The target was the FG-GAP repeat protein from Candidatus Jettenia.

Target sequence: MKLSGIPQVIIKDNTTEVTIRKIKFFGPTYTPKALTTVPDVNSNGIPELAVLGVDKEGNVIVQRRDASNPQLEMNITFFDSNFRPEGITSMQDIDGNGIPEIAVLAIRKSDGVAQVRIRDAVTRVLLKSINYPRN

Starting minibinder sequence: MIRRLRRRLRRLREALARAGARISIFVDLELMRDKDGRYYLVFLVPPDYPFTPENEAELERIAEIIRRDPDRYEEEDQ

Co-folded model of the target and the binder:
Amino acid sequence: MKLSGIPQVIIKDNTTEVTIRKIKFFGPTYTPKALTTVPDVNSNGIPELAVLGVDKEGNVIVQRRDASNPQLEMNITFFDSNFRPEGITSMQDIDGNGIPEIAVLAIRKSDGVAQVRIRDAVTRVLLKSINYPRN
Amino acid sequence: MIRRLRRRLRRLREALARAGARISIFVDLELMRDKDGRYYLVFLVPPDYPFTPENEAELERIAEIIRRDPDRYEEEDQ
């Protein structure tokens, strides 16, 4: 039996439970950690998908794909290998450009400090870094 | 924000485990709406997830559990 070897997202209709789409994310060397939806930046009718993962070097990366047109992809690096990812969410547009942001929570391995980084979902620009005390 | 990120993942897994679901079958789960208001369940599965009838039935069972207790996994950031 052959495994996929690639992280996937399975979308099911909530009422019928029929699987309507399977979308591959990253590649075989990535470890998926979390997912969120991102408001439809292309006005194509359904929200985009963002998957948080770790590459083979340990970098914390988000891959964004349009759920209605999965070939449209973008990779956004959030942290290096000194961090382990804990979560992802989308946010309302905090810089007023009409485009949503992606927030990723990660823990710095050396001291356990939690950090949230917020990046524009399209330009990838780092908008904010927030440190949190341990505990 | 940090509490929301951590609490959502843990609470969802705990609720599904209490209902008898095999929570190791998926990495994460989200609800999604399209522009027409239809709801979809979105499962992130690991690279070694086998597409067998048994695993697909488990995903369907998880969906049924969520439908019976939807307040356990609703997004609070509307």
């Amino acid at each position: 039996m052959k495994l996929s070897g690639i992280p996937q997202v399975i979308i099911k209709d909530n009422t019928t439970e029929v699987t309507i789409r399977k979308i591959k994310f990253f590649g075989p060397t990535y470890t998926p950690k979390a997912l969120t939806t991102v408001p439809d930046v292309n006005s194509n009718g359904i929200p985009e998908l963002a998957v948080l993962g770790v590459d083979k070097e340990g970098n914390v990366i988000v891959q964004r794909r349009d759920a209605s047109n999965p070939q449209l992809e973008m990779n956004i690096t959030f942290f290096d290998s000194n961090f382990r990812p804990e979560g992802i969410t989308s946010m309302q547009d905090i810089d007023g450009n009409g485009i949503p942001e992606i927030a990723v929570l990660a823990i710095r391995k050396s001291d356990g400090v939690a950090q949230v980084r917020i990046r524009d979902a399209v330009t990838r620009v780092l908008l904010k870094s927030i440190n949190y005390p341990r505990n | 924000m940090i509490r929301r990120l951590r609490r959502r993942l843990r609470r969802l897994r705990e609720a599904l485990a209490r209902a008898g679901a095999r929570i190791s079958i998926f990495v994460d789960l989200e609800l999604m709406r399209d522009k027409d208001g239809r709801y979809y369940l979105v499962f992130l599965v690991p690279p070694d997830y086998p597409f067998t009838p048994e695993n697909e039935a488990e995903l369907e069972r998880i969906a049924e559990i969520i439908r019976r207790d939807p307040d356990r996994y609703e997004e609070e950031d509307q």

All structures and outcomes here were computed, so each verdict reflects a predicted interface score and not a measured affinity.

Design 1 made the swaps R6Y, R8L and V27Y in the starting binder, which served as the first template. R6 had rested against target L105, R8 had grazed target L35, and V27 had met target P32 and K33. The design scored below the template. It could not be placed on the target with confidence, leaving the responsible swap unknown.

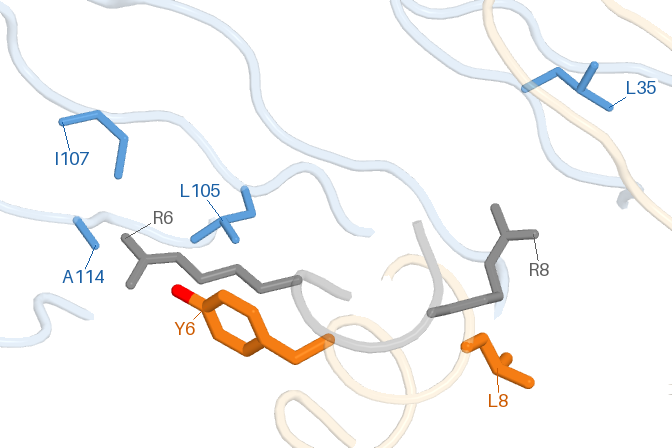
R6Y and R8L with target L35, L105, I107 and A114, showing old side chains in gray, new ones in orange and target residues in blue. Throughout, dashed lines are the polar contacts of just the one model drawn; only those that persist from model to model count as bonds in the text.

Design 2 carried V42A in the binder's second strand, where valine had contacted target I11 and L35. Predicted affinity increased, and this became the template. Alanine only brushed target V9, I10, I11, L35 and L49, while binder M32 gained contact with L49. The smaller side chain may have let the strand settle closer to this hydrophobic patch.

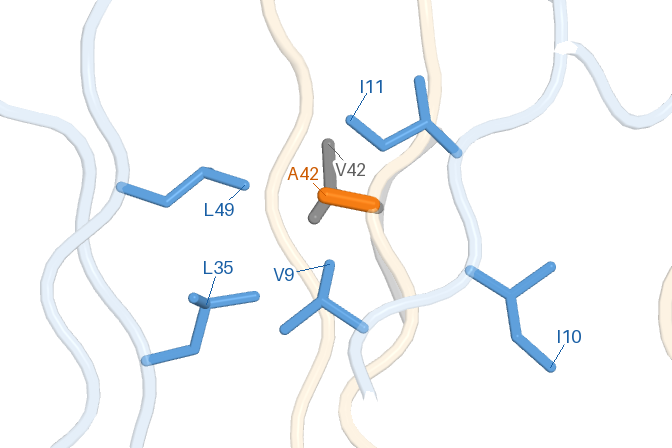
V42A with target V9, I10, I11, L35 and L49.

Design 3 combined E30D, K35E and R38T. E30, in the first strand, had lain against target L35 and T37; K35 and R38 had only skimmed target G45 and D13, respectively. The score was about level, so the template stayed. D30 hydrogen-bonded to target T37, E35 met target S43, and T38 remained marginal. The new bonds may merely have replaced the lost packing.

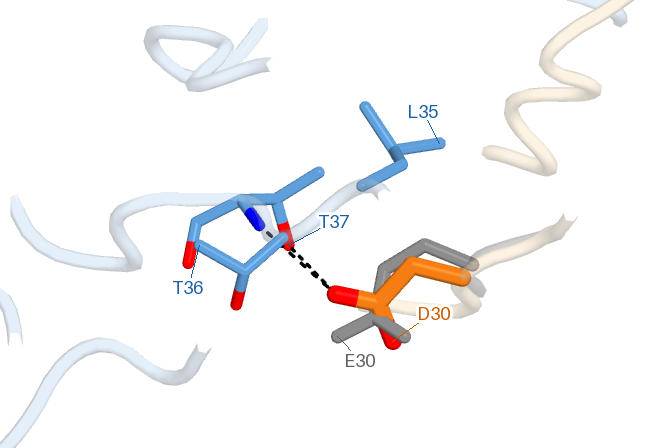
E30D with target L35, T36 and T37.

Design 4 introduced E56L and E64K in the second helix. E56 had formed a salt bridge with target K12 and a hydrogen bond with T19, while E64 had made a backbone hydrogen bond to target E17 despite their like charges. The pair was predicted to destabilize the complex and was dropped. L56 found no steady partner, and K64 touched E17 without a salt bridge. Losing the polar contacts of E56 plausibly outweighed any relief from repulsion.

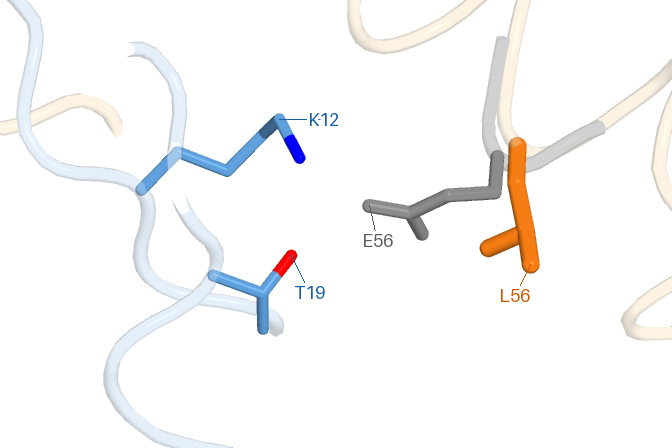
E56L with target K12 and T19.

Design 5 tested P46I, at a loop proline in faint contact with target I6, P7 and P32. It was inferior to the template by the score. Isoleucine reached P32, but neighboring binder P47 lost its packing against target G5, I6 and P7. The rigid proline had probably held the loop in a shape that presented P47.

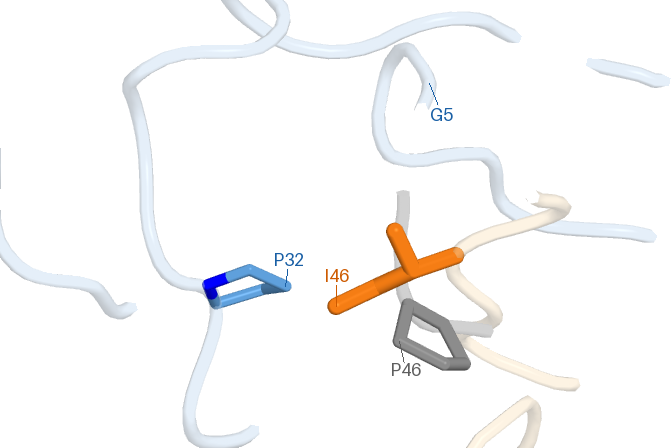
P46I with target G5 and P32.

Design 6 made L5N near the binder's N-terminus, where leucine had sat on target I88, T89 and L105. Predicted affinity was essentially unchanged, and leucine was retained. Asparagine hydrogen-bonded to T89, while binder I2 left target Y132 and gained G87, T89 and A103. That rearrangement may have compensated for the missing leucine. The salt bridge from binder E56 to target K12 also disappeared.

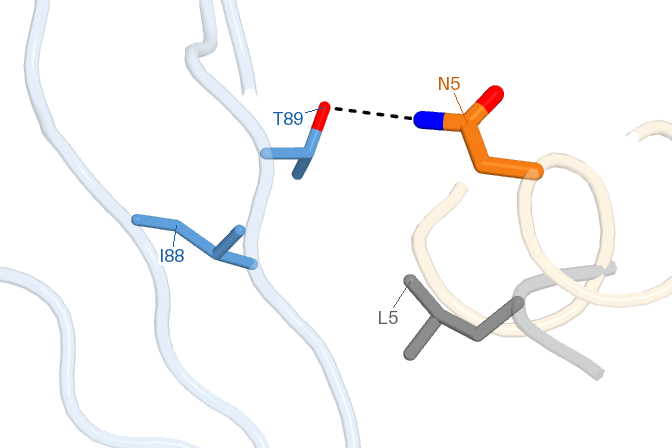
L5N with target I88 and T89, with the old binder superimposed on the new pose.

Design 7 carried Y39F in the second strand. Tyrosine had leaned on target N14 and shared a backbone hydrogen bond with it. The design scored on a par with the template and was not adopted. Phenylalanine kept both interactions, suggesting that the hydroxyl contributed little.

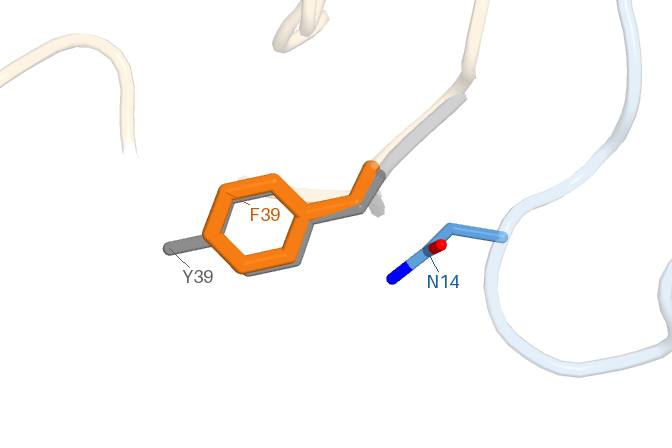
Y39F with target N14.

Design 8 brought together V45L, A63V and E64R. V45 had paired with the backbone of target Q8 and contacted Q8 and I10. In the second helix, A63 had hardly reached target N14 and E17, and E64 had faced the like charge of E17. The combination was predicted to stabilize the complex and became the template. V63 nestled against target K12, N14 and E17, and R64 formed a salt bridge with E17. L45 kept the backbone bond and I10, though binder Y49 lost I10. Fuller packing and complementary charge along the helix were plausible causes, but neither was tested alone.

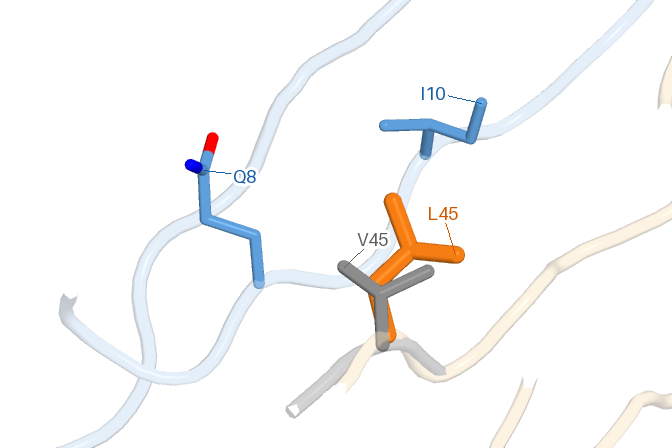
V45L with target Q8 and I10.

Design 9 took E30D by itself, shortening the glutamate beside target L35 and T37. The score hardly moved, and E30 stayed. Aspartate kept both contacts and added hydrogen bonds to T37, including its backbone. Such bonds may gain little when they replace bonds to water.

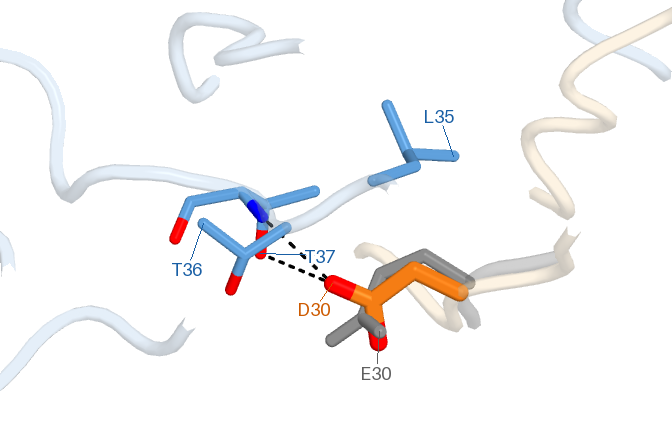
E30D with target L35, T36 and T37.

Design 10 paired L29N with L59F. L29, in the first strand, had scarcely touched target L35, and L59, in the second helix, had covered target I10 and K12. Predicted affinity decreased, and both leucines were kept. N29 remained peripheral, F59 held only K12, and binder V63 lost target N14. The bulky ring may have displaced the helix, or asparagine may have weakened the strand.

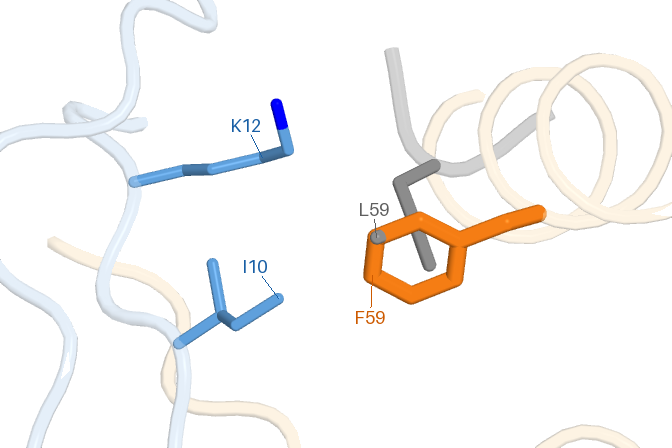
L59F with target I10 and K12.

Design 11 removed a second-strand ring with Y40G. Tyrosine had spread across target I11, D13 and I20. The result was comparable to the template by the score, so Y40 remained. Glycine made only glancing contact with target K12 and N14. The contacts did not explain why so large a loss was tolerated.

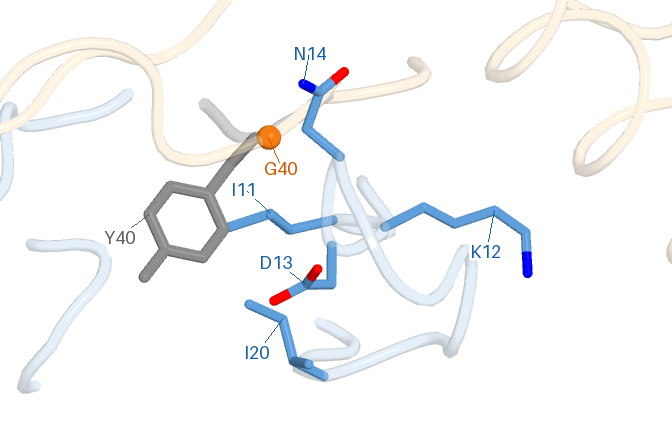
Y40G with target I11, K12, D13, N14 and I20.

Design 12 applied E56Y and R64H to the helix residues that had formed salt bridges with target K12 and E17, respectively. It scored below the template and was set aside. Y56 merely brushed target I10 and K22, H64 made a hydrogen bond to E17, and binder R67 lost its bond to the target N14 backbone. Giving up both charge pairs was the likely cost, although their shares could not be separated.

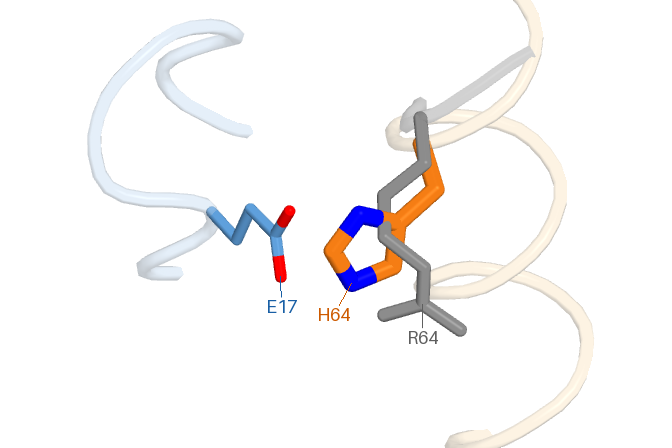
R64H with target E17.

Design 13 added a hydroxyl through F43Y. This second-strand phenylalanine had paired with the backbone of target I10 and lain against I10 and K12. Predicted affinity decreased sharply, and the swap was discarded. No reliable binding arrangement emerged. One possible reason was that the ring occupied a tight, nonpolar space with neither room nor a partner for a hydroxyl.

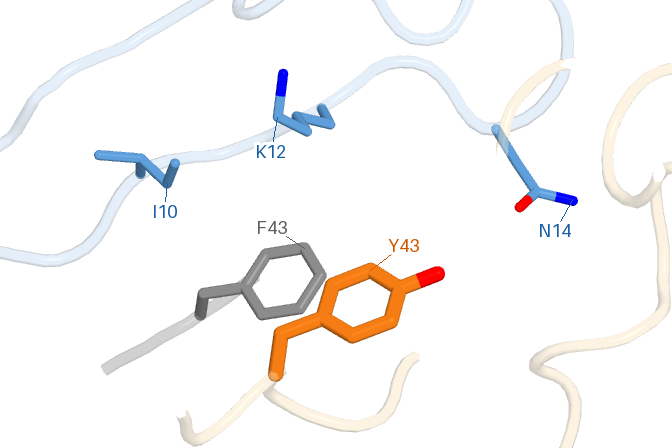
F43Y with target I10, K12 and N14, with the variant superimposed on the earlier design's pose.

Design 14 made I2L and L5F in the N-terminal loop. I2 had contacted target L105 and Y132, and L5 had contacted target I88, T89 and L105. The design was superior by the score and became the template. L2 kept the same partners, while F5 extended its reach to target G87, A103, V104 and V116; binder R6 lost L105. The ring probably filled this largely hydrophobic surface more fully, though a contribution from L2 could not be excluded.

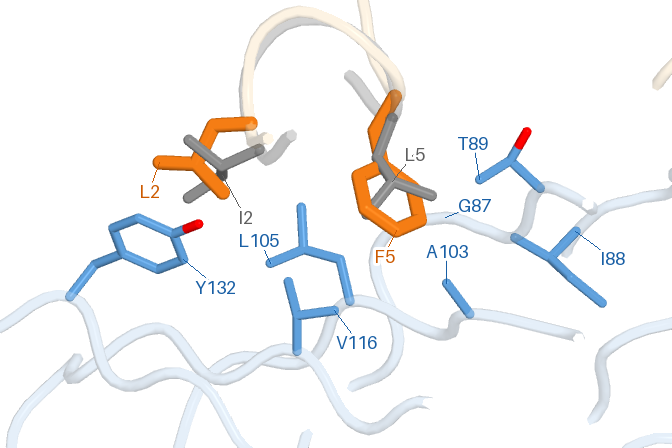
L5F and I2L with target G87, I88, T89, A103, L105, V116 and Y132.

Design 15 tested E60D, at a second-helix glutamate close to the like charge of target E17. Predicted affinity held steady, and the template was kept. D60 gained a salt bridge with target K12 but stayed near E17, and binder K35 lost its backbone bond to target G45. These effects may have canceled out.

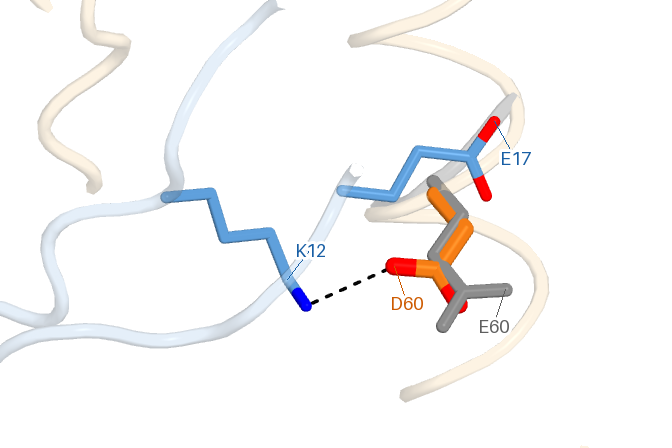
E60D with target K12 and E17.

Design 16 joined D28L and E30K to E60D. In the first strand, D28 had touched target A34 and L35 and hydrogen-bonded to the L35 backbone, and E30 had met L35 and T37. E60 had sat near target E17. The swaps were predicted to destabilize the complex and were not kept. L28 lost the hydrogen bond, K30 retained only T37, and binder V27 left target P32 and K33. D60 again paired with target K12, while binder E56 lost that bridge. Since E60D alone had been neutral, the strand swaps were the likelier cause.

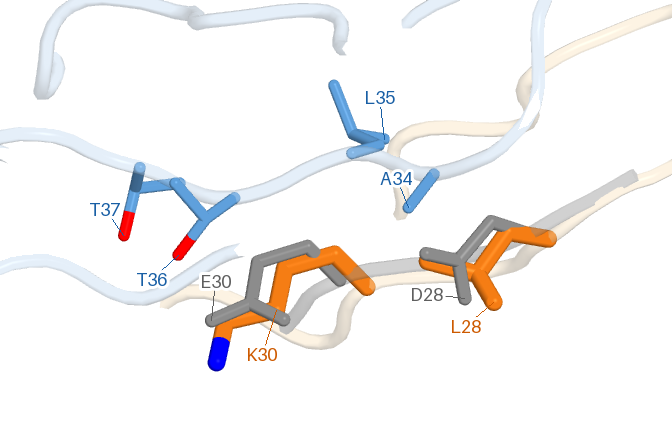
D28L and E30K with target A34, L35, T36 and T37.

Design 17 made L45V, restoring the starting residue where leucine had paired with the target Q8 backbone and touched I10. It scored above the template and replaced it. Valine recovered packing against Q8. In the following loop, binder Y49 regained target I10 and formed a backbone bond with target S4, and P50 reached target M1. The strand-favoring valine may have positioned that loop better, which also suggested that the gain in design 8 had come from its helix swaps.

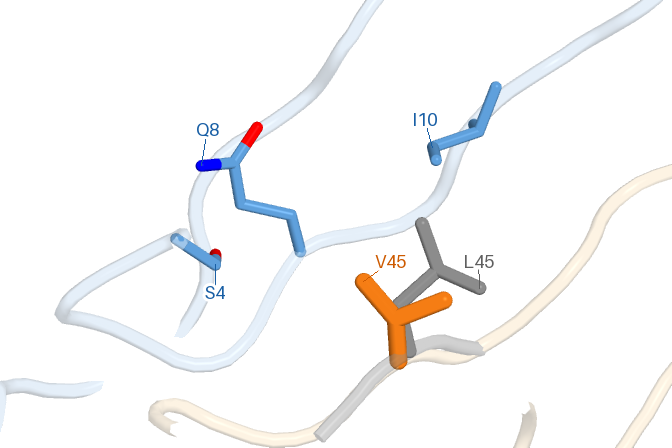
L45V with target S4, Q8 and I10.

Design 17 was the best overall. It carried I2L, L5F, V42A, A63V and E64R, scored far above the starting binder, and had a confidently predicted interface.

Final sequence: MLRRFRRRLRRLREALARAGARISIFVDLELMRDKDGRYYLAFLVPPDYPFTPENEAELERIVRIIRRDPDRYEEEDQ

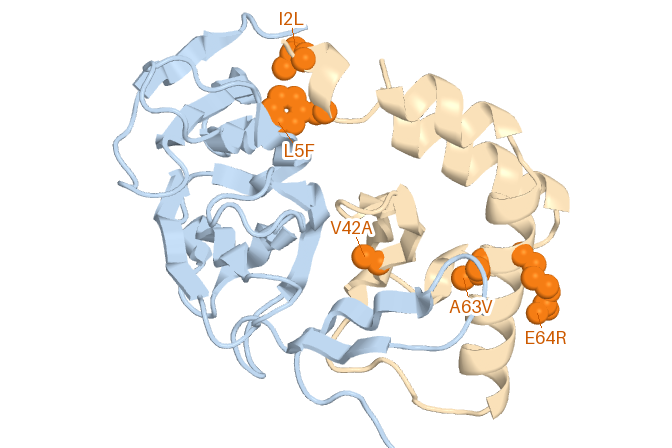
The final complex, with the target in pale blue, the binder in pale orange and side chains that differ from the start as orange spheres.

The predictions favored a binder strand whose residues 39, 41, 43 and 45 paired with the backbones of target N14, K12, I10 and Q8. They preferred a small alanine at binder position 42, phenylalanine at 43, valine at 45 and proline at 46. Binder L44 and the first strand covered target P32 to L35, with D28 bonding to the L35 backbone. Leucine at 2 with phenylalanine at 5 suited the surface around target L105. On the helix, the favored set was acidic E56 facing target K12, hydrophobic L59 and V63, and basic R64 facing target E17.

The predictions argued against tyrosine at binder position 43, isoleucine at 46, and the combinations that replaced E56, L59 or D28. Extra polar contacts from positions 5, 30 and 60 brought no predicted gain, and neither the Y39 hydroxyl nor the Y40 ring appeared essential.